The target is a D-isomer specific 2-hydroxyacid dehydrogenase from Legionella.

Target sequence: MTPTVYLSNQFIQPILPLLLPEWQVISGWEEKSHLDKIKVTALATTVWDRIDESFLSQFPNLQFISHLGIGTDNIDKNYLKKNQITLVSQPHAGVHDTAELAITLMLSLSRKIIANDRYTRANHWIDGKPRFLGNHVSGKRLGLVGLGQIGLTIAKFADALNMNIAYTARNKKECAYYYYPDVKALASNSDILILCCSANADSHHLIDKAVLEHLGPLGYLINVARGSIVDQDALIDALTNNIIAGAGLDVFSNEPEVPLKLRQLDNVILSPHMGSSTRENLNSMFQLQAQQLNHYMESASSQRIAIESPV

Starting minibinder sequence: MSGPLNSEEIKEILREAMKAFEEFAKEKGIKPEYVEGYREAYVDNLDLPPEELQEKLIDFFFFFQAILNS

Every structure and outcome here is a computed prediction, not a laboratory measurement.

The first variant carries F62→Y in the binder's third helix, where the phenylalanine rests against target S276, S277, T278 and L282. The mutation is predicted to diminish binding sharply. No reliable binding arrangement emerges, perhaps because the site has no room for the added hydroxyl. The starting design remains the parent sequence.

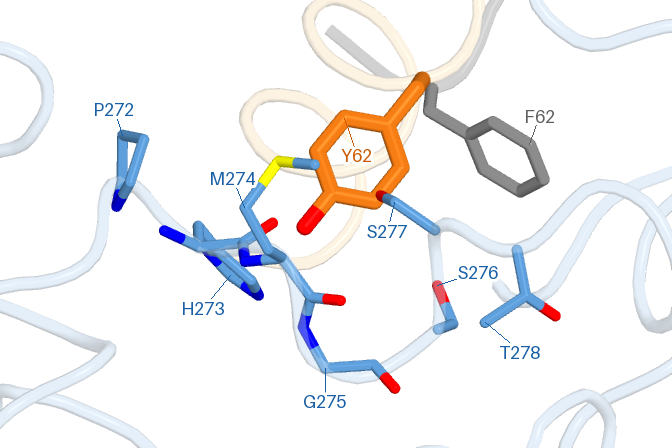
F62→Y overlaid on the parent's pose near target H273 and S276 to T278, with the old side chain gray, the new one orange and target residues blue. Here and below, any dashes link polar atoms that lie close in one sampled model; a bond that most other predictions lack is treated as absent in the text.

L68→R replaces a third-helix leucine that touches target V47. Predicted binding is essentially unchanged. The arginine donates a hydrogen bond to the V47 backbone and forms a salt bridge with target D73, gains that may only repay the cost of drawing charged groups out of water. The mutation is not adopted.

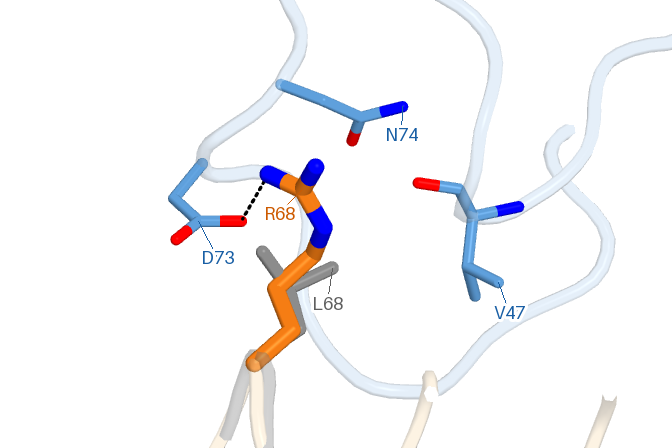
L68→R beside target V47, D73 and N74.

The next variant pairs A20→D in the first helix with Q65→I in the third. The alanine lies against target W48, while the glutamine touches target I70 and hydrogen-bonds to its backbone. Together they are predicted to diminish binding greatly, and both are dropped. The binder cannot be placed with confidence. A charge beside the tryptophan, the loss of a hydrogen-bonding amide, or both could be responsible.

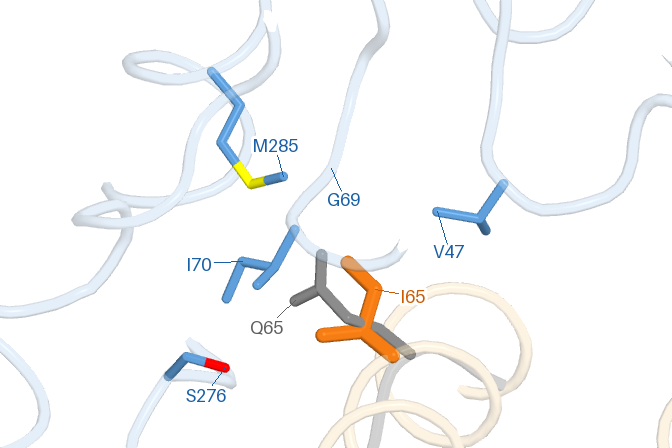
Q65→I with target V47, G69, I70, S276 and M285.

Y38→F removes the hydroxyl from a second-helix tyrosine that only grazes target P256. Predicted binding is severely diminished, so the tyrosine stays. No dependable pose is found, which so marginal a contact does not explain. The hydroxyl may instead support the binder's own fold.

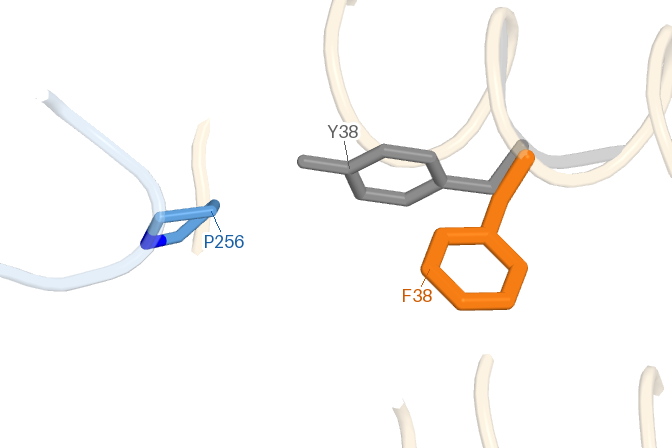
Y38→F overlaid on the parent's pose near target P256.

In the binder's N-terminal loop, S2→L replaces a serine with no consistent target contact. This mutation is predicted to boost binding. The leucine settles against F286 on a target helix, probably burying nonpolar surface that the small, polar serine leaves exposed. The variant becomes the parent sequence.

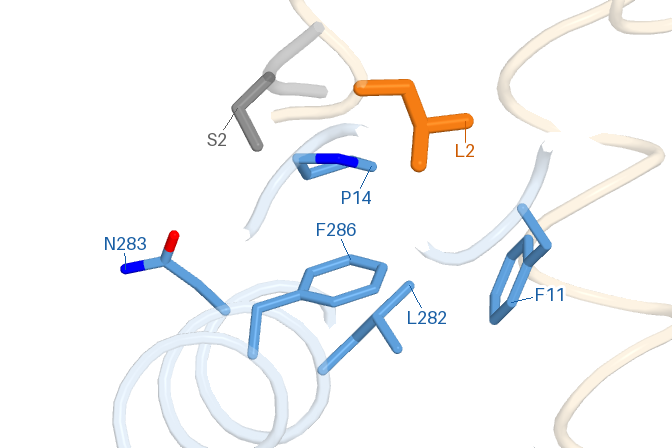
S2→L among target F11, P14, L282, N283 and F286.

E9→R and E23→N remove two acids from the first helix. In the parent, E9 touches target Q10 and hydrogen-bonds to target Q13, and E23 forms a salt bridge with target R50. The pair is predicted to diminish binding sharply and is set aside. The binder docks differently, with R9 meeting target P17 and hydrogen-bonding to the backbone of target L16, while N23 has no lasting partner. Either lost interaction could underlie the shift.

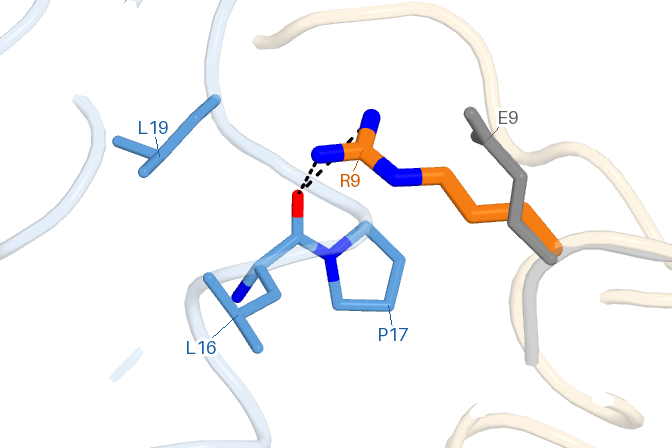
E9→R near target L16, P17 and L19, with the parent overlaid on the variant's pose.

E9→L changes only the glutamate that meets target Q10 and Q13. It is predicted to diminish binding greatly. The pose again shifts, leaving the leucine just brushing target L16 and P17. Since both replacements of E9 accompany a displaced binder, its polar contact plausibly helps set the orientation, and the parent keeps it.

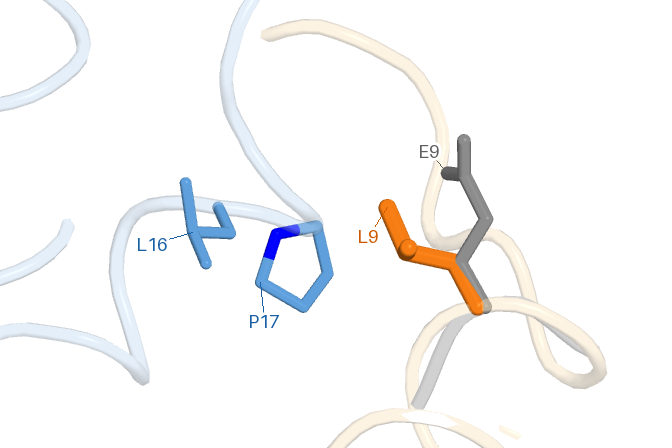
E9→L near target L16 and P17, with the parent overlaid on the variant's pose.

Also in the first helix, A17→V enlarges a residue facing target W48, and E27→A removes a salt-bridge partner of target R50. The combination is predicted to diminish binding and is not kept. V17 still touches W48, but A27 makes no regular contact. Binder I13 loses target W48 and binder F64 loses target V47, although binder L68 gains contact with V47. Crowding or the missing charge pair could account for the result.

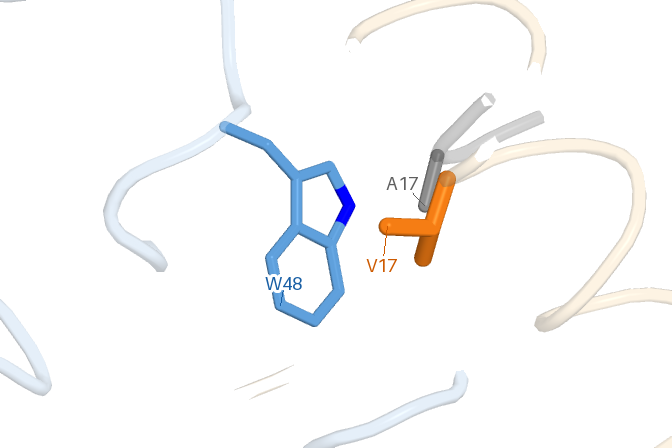
A17→V in the double mutant, with target W48.

The following variant makes A17→V alone, at the same contact with target W48. Predicted binding is again diminished, so this mutation is harmful even with E27 present. Valine keeps the W48 contact, but binder F64 once more parts from target V47. The branched side chain probably wedges the surfaces apart, and alanine is retained.

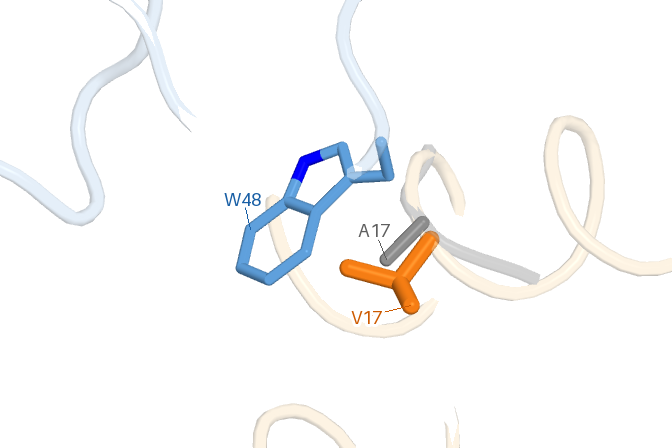
A17→V as a single mutation, with target W48.

P4→I alters an N-terminal loop proline that lies against target Q13 and P14. The change is predicted to boost binding, and it joins the parent sequence. Isoleucine spans target P14 and P17, binder M1 now reaches target P14 and F286, and binder L68 gains contact with target V47. A larger nonpolar side chain on a freer backbone may let the loop fit the target helices more closely.

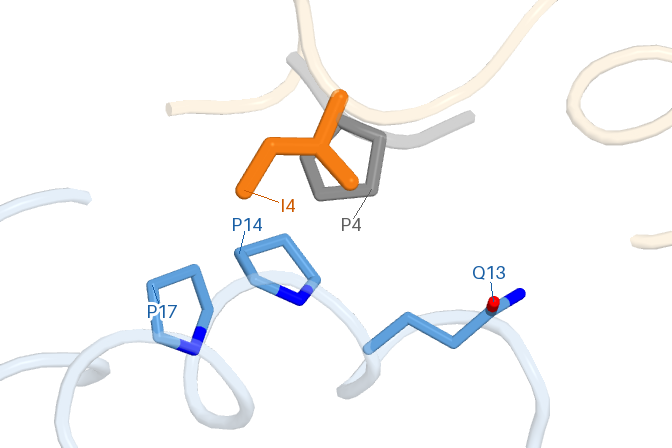
P4→I beside target Q13, P14 and P17.

F62→Y now appears with L68→E, changing the third-helix residues that touch target S276 to T278 and L282, and target V47, respectively. This variant is predicted to diminish binding severely and is discarded. It yields no trustworthy pose. Because F62→Y alone has the same effect in an earlier parent, little can be inferred about the glutamate.

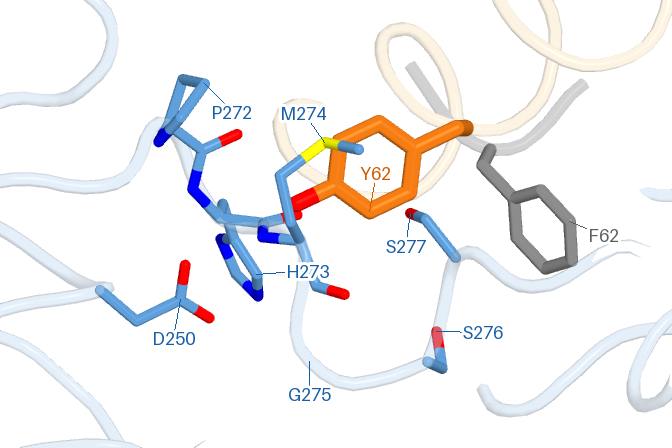
F62→Y overlaid on the parent's pose near target D250 and P272 to S277.

Near the end of the third helix, I67→L and L68→R change the residues touching target P256 and V47, respectively. Together they are predicted to boost binding, and both enter the parent sequence. L67 covers target E255 as well as P256, while R68 hydrogen-bonds to the V47 backbone and lies along target D73 and N74. The earlier neutral result for L68→R hints at a role for L67, but I67→L is not tested alone and the parent has changed, so the credit belongs to the pair.

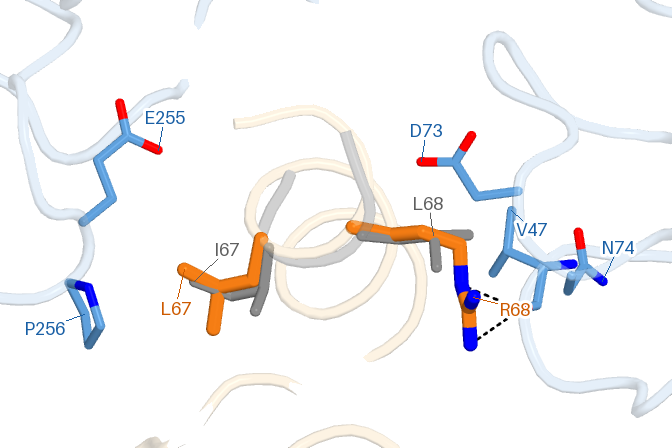
I67→L and L68→R with target V47, D73, N74, E255 and P256.

L2→W and L5→N replace two leucines of the N-terminal loop, the first now touching target L282 and F286, the second target Q13. The variant is predicted to diminish binding, and both leucines stay. W2 keeps the old contacts and, like binder I4, reaches target F11. However, N5 has no stable partner, and binder M1 loses target P14, L18 and F286. The bulky indole may displace M1, or the asparagine may loosen the loop.

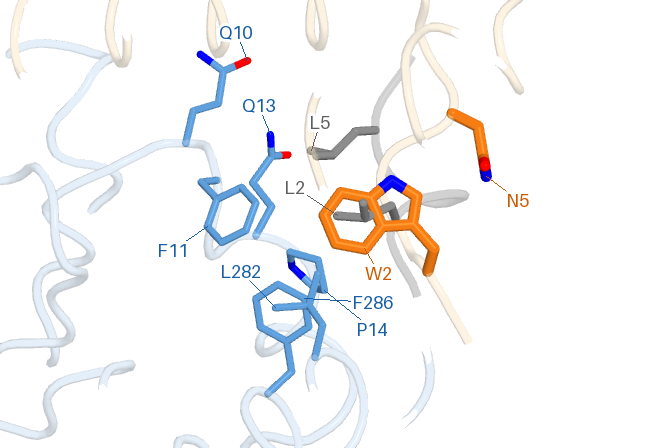
L2→W and L5→N with target Q10, F11, Q13, P14, L282 and F286.

F61→Y adds a hydroxyl to a third-helix ring surrounded by the target's F11, V47, W48, L68, L282 and M285. Predicted binding is diminished, and the parent is unchanged. Tyrosine keeps these neighbors and hydrogen-bonds to the backbone of target L68, but binder Q65 gives up its hold on target I70 for a hydrogen bond to target S276. The new bonds apparently do not repay that loss and the burial of a polar group.

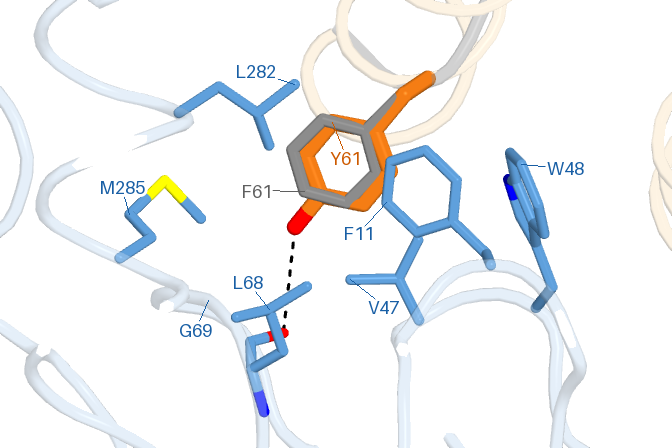
F61→Y among target F11, V47, W48, L68, L282 and M285.

E12→N shortens and neutralizes a first-helix residue that hydrogen-bonds to target Q10. The mutation leaves predicted binding about the same and is not carried forward. N12 makes no persistent contact, binder E9 gains contact with Q10, and binder I13 loses target W48. The original bond probably contributes little, as is common where water can substitute.

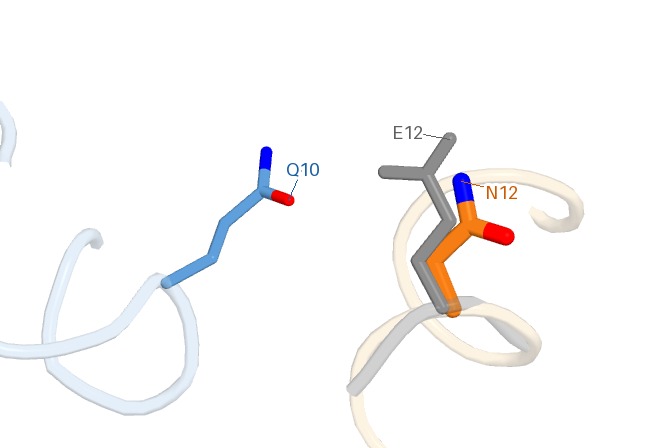
E12→N beside target Q10.

The best design overall combines S2→L, P4→I, I67→L and L68→R, and is predicted to boost binding greatly relative to the start.

Final sequence: MLGILNSEEIKEILREAMKAFEEFAKEKGIKPEYVEGYREAYVDNLDLPPEELQEKLIDFFFFFQALRNS

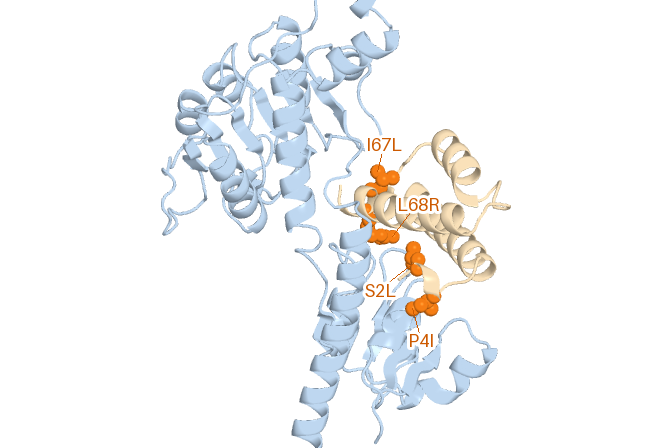
The whole final complex, with the target pale blue, the binder pale orange and side chains that differ from the start as orange spheres.

Against this target, the predictions favor a nonpolar core on the binder's third helix, with phenylalanine rather than tyrosine at both 61 and 62. F61 fills the hydrophobic site around target F11, W48 and M285, and F62 lies against the target's S276 to T278 loop. Beside target W48, they favor a small alanine at binder position 17. Binder A20 and Q65 are also worth preserving, although they are tested only together.

At the edges, the predictions favor aliphatic side chains at binder positions 2 and 4, covering target F286, P14 and P17, and the binder pair L67 and R68 against the target loops bearing P256 and D73. Among the binder's polar residues, E9 and Y38 should be kept, whereas E12 tolerates asparagine. The changes to avoid are hydroxyls on the core rings, extra bulk against target W48, and tryptophan at binder position 2 combined with asparagine at 5. An added hydrogen bond or salt bridge does not by itself ensure stronger predicted binding.